# Antibody Fv candidates against a Brucella cupin domain-containing protein

The target is a cupin domain-containing protein from Brucella, possibly one domain of it.

Target sequence: MTDMELQIGGVIEAPGFRGTVLGCLEAGAVVIEAEINGEIEAHVSHNTEVAVLLSGCMRVVMQGEERLFRVGEFVIIPKGVEHAVVAEIPSRLLLIGAMD

Starting design, an antibody Fv with heavy (H:) and light (L:) chains, each numbered sequentially: VH: QVQLVQSGAEVKKPGASVKVSCKASGYNFTSHYMHWVRQAPGQGLEWMGTIYPNSGNANYAQKFQGRVSMTRDTSTSTVYMELSSLRYEDTAVYYCARNDRTGTNPIESFLAGHLAYWGQGTLVTVSS VL: QSVLTQPASVSGSPGQSITISCTGTSSDVRRLNYVSWYQQHPGKAPKLMIYEASKRPSGVSSRFSGSKSGNTASLTISGLQAEDEADYYCFSFASNNLRVFGGGTKLTVL

A model of the two together, with the target as the first chain:
Amino acid sequence: MTDMELQIGGVIEAPGFRGTVLGCLEAGAVVIEAEINGEIEAHVSHNTEVAVLLSGCMRVVMQGEERLFRVGEFVIIPKGVEHAVVAEIPSRLLLIGAMD
Amino acid sequence: QVQLVQSGAEVKKPGASVKVSCKASGYNFTSHYMHWVRQAPGQGLEWMGTIYPNSGNANYAQKFQGRVSMTRDTSTSTVYMELSSLRYEDTAVYYCARNDRTGTNPIESFLAGHLAYWGQGTLVTVSS
Amino acid sequence: QSVLTQPASVSGSPGQSITISCTGTSSDVRRLNYVSWYQQHPGKAPKLMIYEASKRPSGVSSRFSGSKSGNTASLTISGLQAEDEADYYCFSFASNNLRVFGGGTKLTVL
Repeated sequence: MTDMELQIGGVIEAPGFRGTVLGCLEAGAVVIEAEINGEIEAHVSHNTEVAVLLSGCMRVVMQGEERLFRVGEFVIIPKGVEHAVVAEIPSRLLLIGAMD
Repeated sequence: QVQLVQSGAEVKKPGASVKVSCKASGYNFTSHYMHWVRQAPGQGLEWMGTIYPNSGNANYAQKFQGRVSMTRDTSTSTVYMELSSLRYEDTAVYYCARNDRTGTNPIESFLAGHLAYWGQGTLVTVSS
Repeated sequence: QSVLTQPASVSGSPGQSITISCTGTSSDVRRLNYVSWYQQHPGKAPKLMIYEASKRPSGVSSRFSGSKSGNTASLTISGLQAEDEADYYCFSFASNNLRVFGGGTKLTVL
């Protein structure tokens, strides 16, 4: 835990995003509970991410396709793949990914 | 044109408090963390903390926990840093600096933050 | 919590190249992917020279370059000039959602 970049309980904020670190896993993976409202612009992640929808709904635009996700559904966002997320209602996610 | 304009120099007695302001212009004020950094005479740069103006949520360096408060007024695009129970060693130039991000991934943008835009600095002198 | 170590001073002659190191904990290589470097002349606010370990902002001389290897980031100044005499700081994310500056390096141009 002492060598993790992010503190358990720490908060990360950006436009349309608020994440709370819930824990870390072996190999540097981090578990984050995220609140998303509105649009997170298209971007590329440097690590593969798994997002599990906990409440609300979200649309994910990836590789030229748009898909709607409902509670209990998840998406795997491969490293280096451009994607955008729209939460038309306030939505909560569980994010799991390596921090490198 | 991004600008950060800070309040003027202050002289305070030990035990008092000081509140330094940093007025931002030329960008979307609520979308960027704002950092506070200080520098005592002849010393290096010392990170004090950061605030996210949209929420008002702040993170402070452990050294300043309990003595520092960072707040903002979104209607005037201004952040504030208040340091209480002042000591002689708190004599320093206090800077605000905007967090710049290199991508839209919220976690990476937070980790990749760098400080391209600085206020002019505010000298706070603590003397009896 | 000093997690970034820099030499207190370095020196070089005009026209030479010098390197300033910034060493972090070995457990957090990702922190060094986002190191930024700042130049500070006396009485002035710091100026961003390098970000994301190796990127140079517009308006910064190509004589300044950054790199990393393992848990060490480096700032290299080639073609050293008198105006490069200044204090240099590295800056990075630290554990517990914190930021930290290295202790600073005074560059003297002989």

Everything here, structures and outcomes alike, is a computed prediction of binding; none of it was measured in an assay.

## H:G113->S

This candidate comes out ahead of the starting design in the prediction and becomes the parent sequence. The substitution sits late in CDR-H3, where neither the old glycine nor the new serine has a steady contact with the target. The modelled differences lie elsewhere: H:L111 now rests against target L6, and L:R31 forms a salt bridge with target D3. Serine may make the loop less flexible than glycine does, but the contacts do not show that this is the cause.

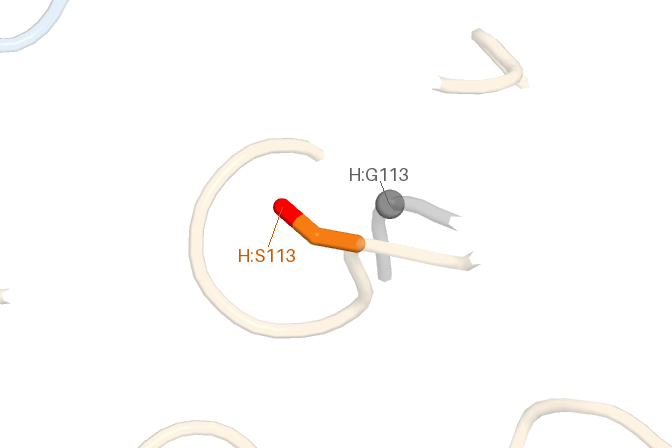
Close-up of H:G113->S, with the old side chain gray and the new one orange; target residues would be blue, but none is close enough to be drawn. Each close-up shows one of several predicted models, with close polar atoms joined by dashes; the text counts only contacts that most of the models share.

## H:A112->S

The prediction puts this candidate level with the parent sequence, which stays in place. Position 112, next to the previous substitution in CDR-H3, has no steady target contact as alanine or as serine. Around it the contacts shift: H:S31 now touches target P15 and H:P106 reaches target I40, while the salt bridge from L:R31 to target D3 disappears. Adding a small hydroxyl at a site facing no target residue would not be expected to change much directly.

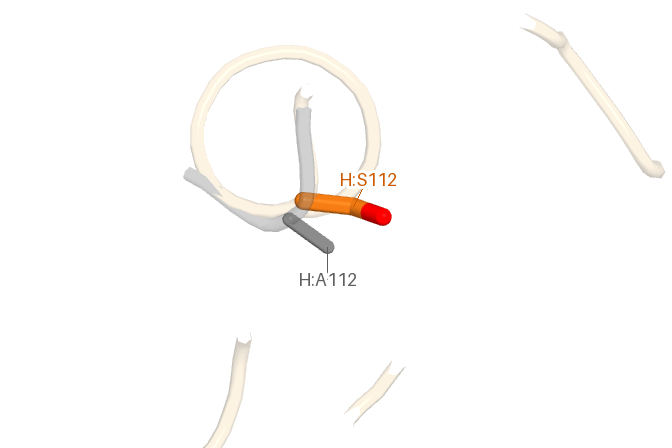
Close-up of H:A112->S, where no target residue is close enough to be drawn.

## H:P106->I

Here the candidate is predicted to bind far worse, so the parent sequence is kept. In the parent, H:P106 sits in CDR-H3 against target A14 and F17, a small nonpolar patch. Isoleucine is nonpolar too, yet the model finds no trustworthy placement for the changed binder, so there are no new contacts to compare. Greasiness alone is evidently not enough here; proline's rigid, compact shape probably matters as well.

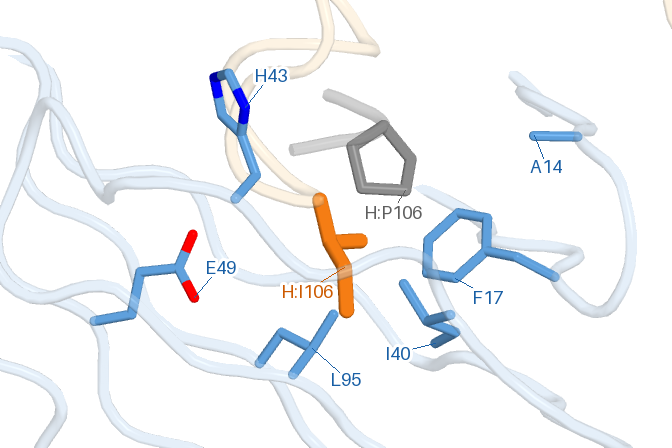
Close-up of H:P106->I with target residues A14, F17, I40, H43, E49 and L95.

## H:H114->R with L:S95->R

Together these substitutions are predicted to bind better, and the pair is carried forward as the new parent sequence. H:114, near the end of CDR-H3, has no steady target contact before or after. L:95, in CDR-L3, changes more visibly: the serine only grazes target E5, whereas the arginine lies along it and forms a salt bridge. Positive arginine suits negative glutamate, but the pair was tested as one, so the gain cannot be assigned to either change. A backbone-to-backbone hydrogen bond between H:G103 and target V44 also appears.

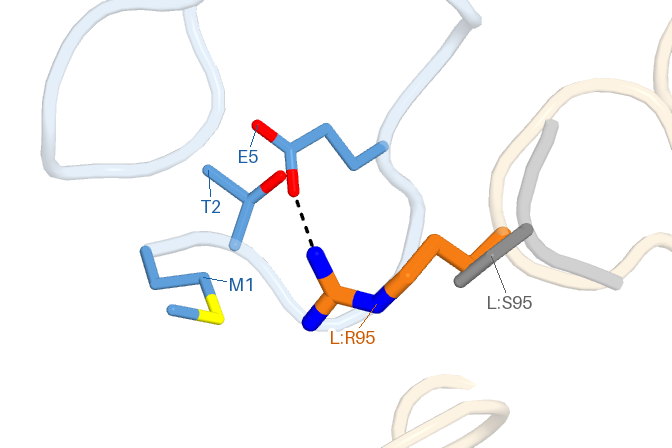
Close-up of L:S95->R with target residues M1, T2 and E5.

## L:R95->S

Returning this CDR-L3 position to serine leaves the prediction about where it was, and the parent sequence keeps its arginine. The salt bridge and the packing against target E5 are both lost, leaving only a glancing touch. An exposed charge pair can be worth little overall, which may be why its loss costs nothing noticeable. With H:R114 still present, the result suggests that L:R95 was not the main source of the earlier gain, though H:H114->R has not been tested alone.

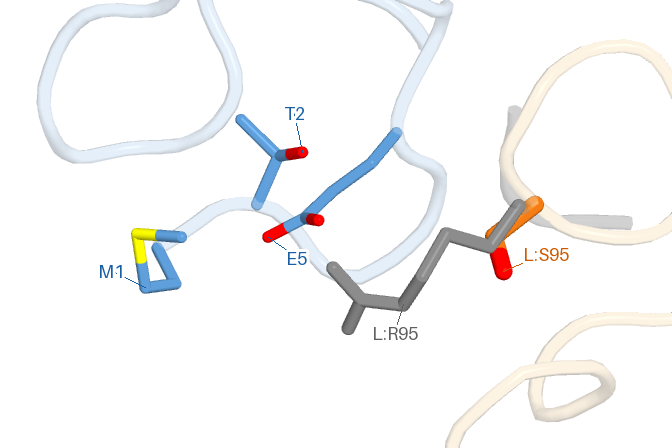
Close-up of L:R95->S with target residues M1, T2 and E5.

## H:Y33->V with H:G103->A

This double candidate comes out far behind in the prediction, and the parent sequence stands. H:Y33, in CDR-H1, lies against target E13 and hydrogen-bonds to its backbone. H:G103, in CDR-H3, shares a backbone-to-backbone hydrogen bond with target V44. The model cannot place the variant reliably, so its contacts are unknown. Valine has neither the hydroxyl nor the broad ring of tyrosine, a plausible reason for at least part of the loss, but the pair does not show how much belongs to H:G103->A.

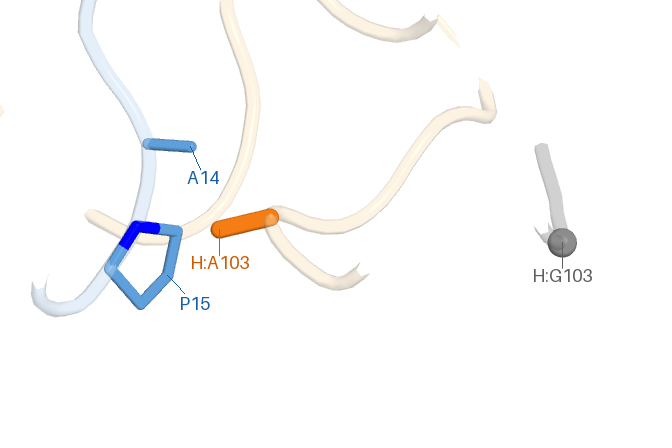
Close-up of H:G103->A, the variant laid onto the parent's pose, with target residues A14 and P15.

## H:N54->G with L:R95->S

Nothing much moves in the prediction: this candidate matches the parent sequence, which is retained. H:N54, in CDR-H2, has no steady contact with the target, and glycine has none either. L:R95 again gives up its packing and salt bridge with target E5 when it becomes serine. Removing a side chain that does not touch the target would be expected to cost little, which fits the result.

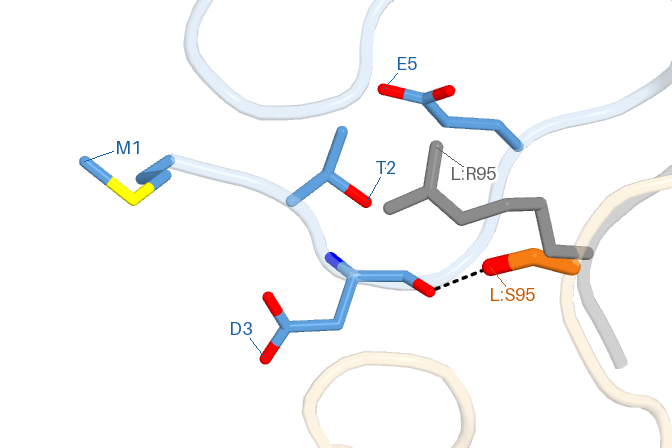
Close-up of L:R95->S with target residues M1, T2, D3 and E5.

## H:S55->N

Asparagine at this CDR-H2 position is predicted to bind worse than serine, and the parent sequence remains. Before and after, the side chain hydrogen-bonds to target E13, so the listed contacts do not explain the drop. Asparagine is also polar but bulkier, and the extra size may fit less comfortably.

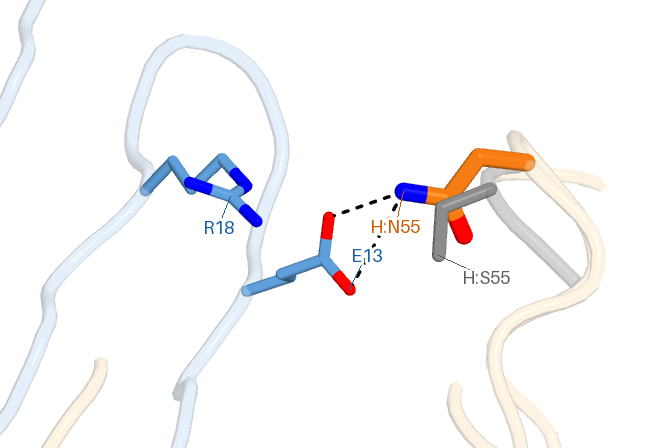
Close-up of H:S55->N with target residues E13 and R18.

## H:S55->N with H:N105->S

This candidate also comes out behind in the prediction, leaving the parent sequence unchanged. H:N55 keeps its hydrogen bond to target E13. In CDR-H3, H:N105 starts out against target H43 and E49, with hydrogen bonds to S45 and E49; the shorter serine retains only the contact with H43. Nearby, H:T104 no longer meets target H46, and H:E108 loses its hydrogen bonds to N47. Serine's shorter reach may account for the lost bonds at 105, but H:S55->N is already unfavorable by itself, so the share due to H:N105->S is unresolved.

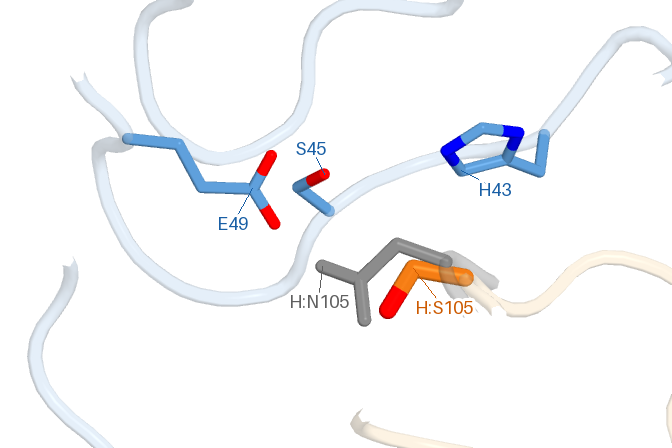
Close-up of H:N105->S with target residues H43, S45 and E49.

## H:P106->G with L:R31->F

The pair is predicted to bind far worse, and the parent sequence is kept. H:P106 covers target A14, F17 and I40; glycine, with no side chain, only skims I12 and F17. In CDR-L1, L:R31 has a salt bridge with target D3, packing against D3 and D100, and a hydrogen bond to the backbone of M99. Phenylalanine trades these for contact with target M4 and M99. L:R30 picks up contacts with target M99 and D100, and L:R95 gains a backbone-to-backbone hydrogen bond with D3, but H:G103, H:T104 and H:N105 lose contacts with V44, H46 and S45. Lost nonpolar cover at 106 and lost charge at L:31 could both contribute; the pair does not separate them.

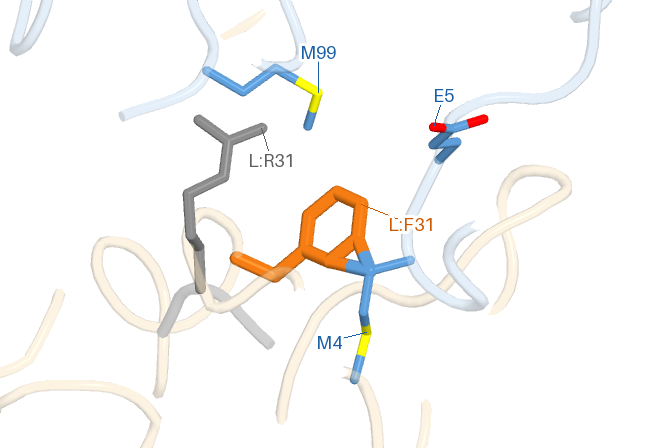
Close-up of L:R31->F, the old binder laid onto the new pose, with target residues M4, E5 and M99.

## H:Y33->A

Alone, this CDR-H1 substitution leaves the candidate far behind in the prediction, and the parent sequence holds. Tyrosine's packing against target E13 and its hydrogen bond to the E13 backbone both vanish, and alanine makes no steady contact. Some contacts appear elsewhere: H:F110 meets target E13, L:N96 bonds to Q7, and L:N97 bonds to the backbone of V11. Others go: H:Y52 leaves A14, H:G103 loses V44, and H:T104 loses H46. Alanine, like valine, lacks both the ring and the hydroxyl, which probably explains why neither substitutes for tyrosine.

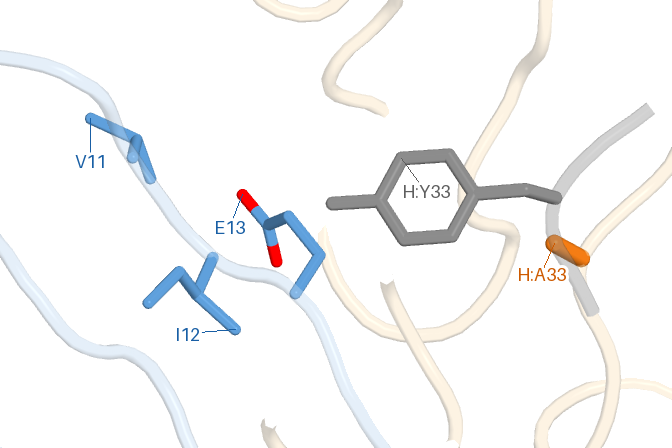
Close-up of H:Y33->A with target residues V11, I12 and E13.

## H:P106->G with L:R31->T

This candidate is predicted to bind far worse, so the parent sequence carries on. Glycine at H:106 again leaves target A14 and I40 uncovered, with only slight contact to I12 and F17. L:T31 gives up arginine's contacts with target D3, M99 and D100 and merely grazes E5. New contacts from L:Y34 to target H46 and from L:N97 to L6 do not compensate, and the heavy-chain contacts with V44, H46 and S45 are lost once more. Threonine is short and uncharged, so it cannot replace arginine's salt bridge, but the effect of position 31 remains entangled with that of H:P106->G.

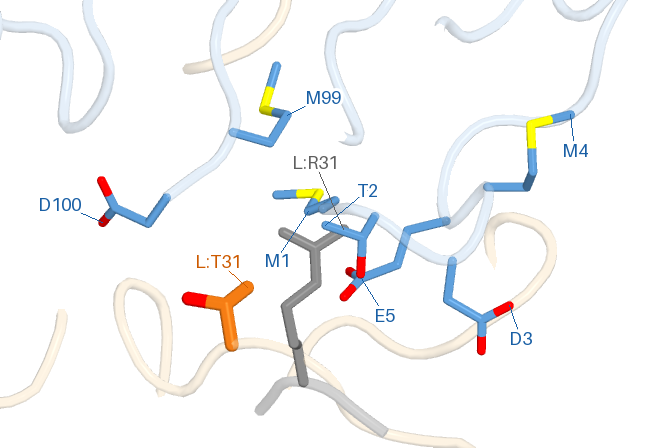
Close-up of L:R31->T with target residues M1, T2, D3, M4, E5, M99 and D100.

## H:Y52->N

Asparagine here is predicted to bind far worse, and the parent sequence stays. H:Y52, in CDR-H2, rests on target E13 and A14. With asparagine, the model gives no dependable placement, so replacement contacts cannot be read. The likely problem is the loss of a broad aromatic surface that a small polar side chain cannot supply.

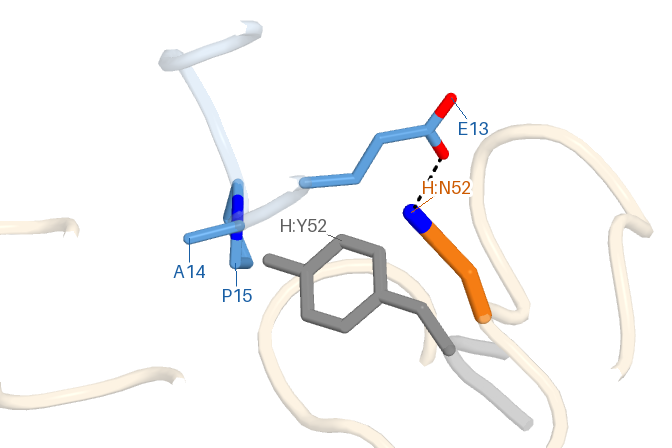
Close-up of H:Y52->N with target residues E13, A14 and P15.

## H:N99->E with H:A112->S

This pair comes out ahead in the prediction and becomes the parent sequence. Both positions are in CDR-H3, and neither has a steady target contact before or after. The modelled gains are on the light chain: L:R95 hydrogen-bonds to the backbone of target T2, and L:N97 forms a backbone-to-backbone hydrogen bond with E5. How the substitutions would produce these is not evident from the contacts. H:A112->S made no clear difference in an earlier parent, which hints that H:N99->E matters more, but it has not been isolated.

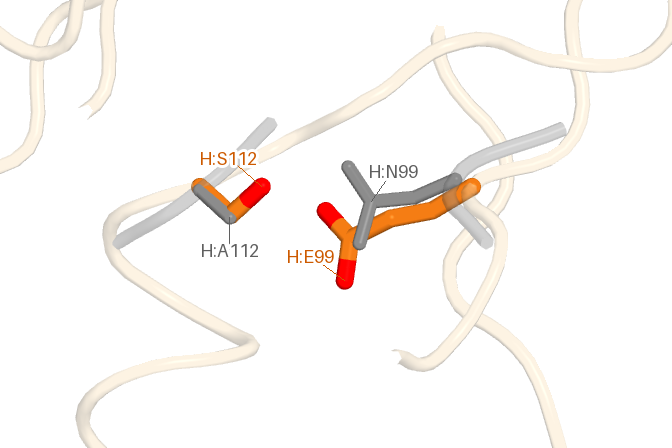
Close-up of H:N99->E and H:A112->S, where no target residue is close enough to be drawn.

## H:Y52->R with L:R30->P

Together these are predicted to bind far worse, and the parent sequence is retained. H:Y52 packs against target E13 and A14. In CDR-L1, L:R30 packs against target D3, forms a salt bridge with it, and makes a hydrogen bond to E5 through its own backbone. The variant has no reliable modelled placement. Arginine removes the aromatic ring at H:52, and proline removes the positive charge at L:30; either could hurt, and this pair cannot say which does.

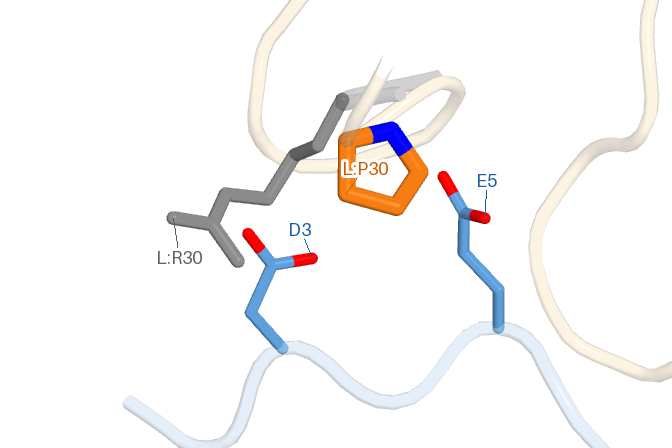
Close-up of L:R30->P, the variant laid onto the parent's pose, with target residues D3 and E5.

## H:Y52->R

Taken alone, arginine at H:52 still comes out far behind in the prediction, and the parent sequence is unchanged. The tyrosine's contacts with target E13 and A14 have no dependable replacement in the model. A positive charge near negative E13 might seem attractive, yet it does not rescue binding in the prediction. Like asparagine, arginine lacks an aromatic ring, the simplest explanation that fits both.

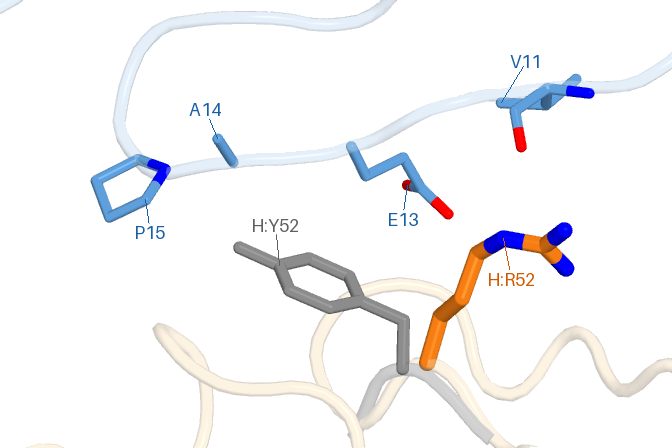
Close-up of H:Y52->R, the variant laid onto the parent's pose, with target residues V11, E13, A14 and P15.

## The overall best

The best design carries H:N99->E, H:A112->S, H:G113->S, H:H114->R and L:S95->R, and is predicted to bind far better than the starting design.

Final design: VH: QVQLVQSGAEVKKPGASVKVSCKASGYNFTSHYMHWVRQAPGQGLEWMGTIYPNSGNANYAQKFQGRVSMTRDTSTSTVYMELSSLRYEDTAVYYCAREDRTGTNPIESFLSSRLAYWGQGTLVTVSS VL: QSVLTQPASVSGSPGQSITISCTGTSSDVRRLNYVSWYQQHPGKAPKLMIYEASKRPSGVSSRFSGSKSGNTASLTISGLQAEDEADYYCFSFARNNLRVFGGGTKLTVL

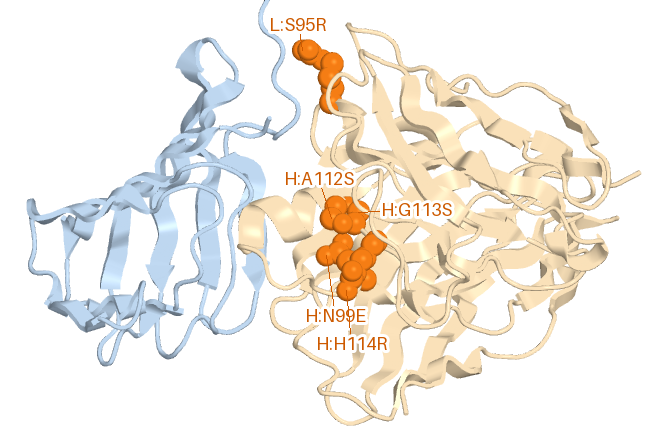
The whole final complex, with the target pale blue, the binder pale orange, and the side chains that differ from the start shown as orange spheres.

## What this target wants from a binder

The predictions favor keeping tyrosine at H:33 and H:52, where aromatic surface meets target E13 and, from H:52, A14. Small or nonaromatic replacements fare badly at both. At H:55, serine is preferred to asparagine even though both bond to E13.

In CDR-H3, proline at H:106 suits the nonpolar patch of target A14 and F17. Isoleucine fails there alone; glycine fails too, though only in pairs with light-chain changes. H:N105, which bonds to target S45 and E49, is worth keeping, but its own importance is not isolated.

On the light chain, arginines at L:30 and L:31 match the acidic target residues D3 and D100. Keeping them is sensible, though their replacements were tried only beside damaging or suspect heavy-chain changes. Arginine at L:95 is optional: in the one background where serine replaced it alone, the prediction hardly changed.

Finally, the predictions favor exploring CDR-H3 positions that do not touch the target. Serine at H:113 helps by itself, while the benefits seen with H:H114->R and H:N99->E arrive in pairs and remain only tentatively theirs.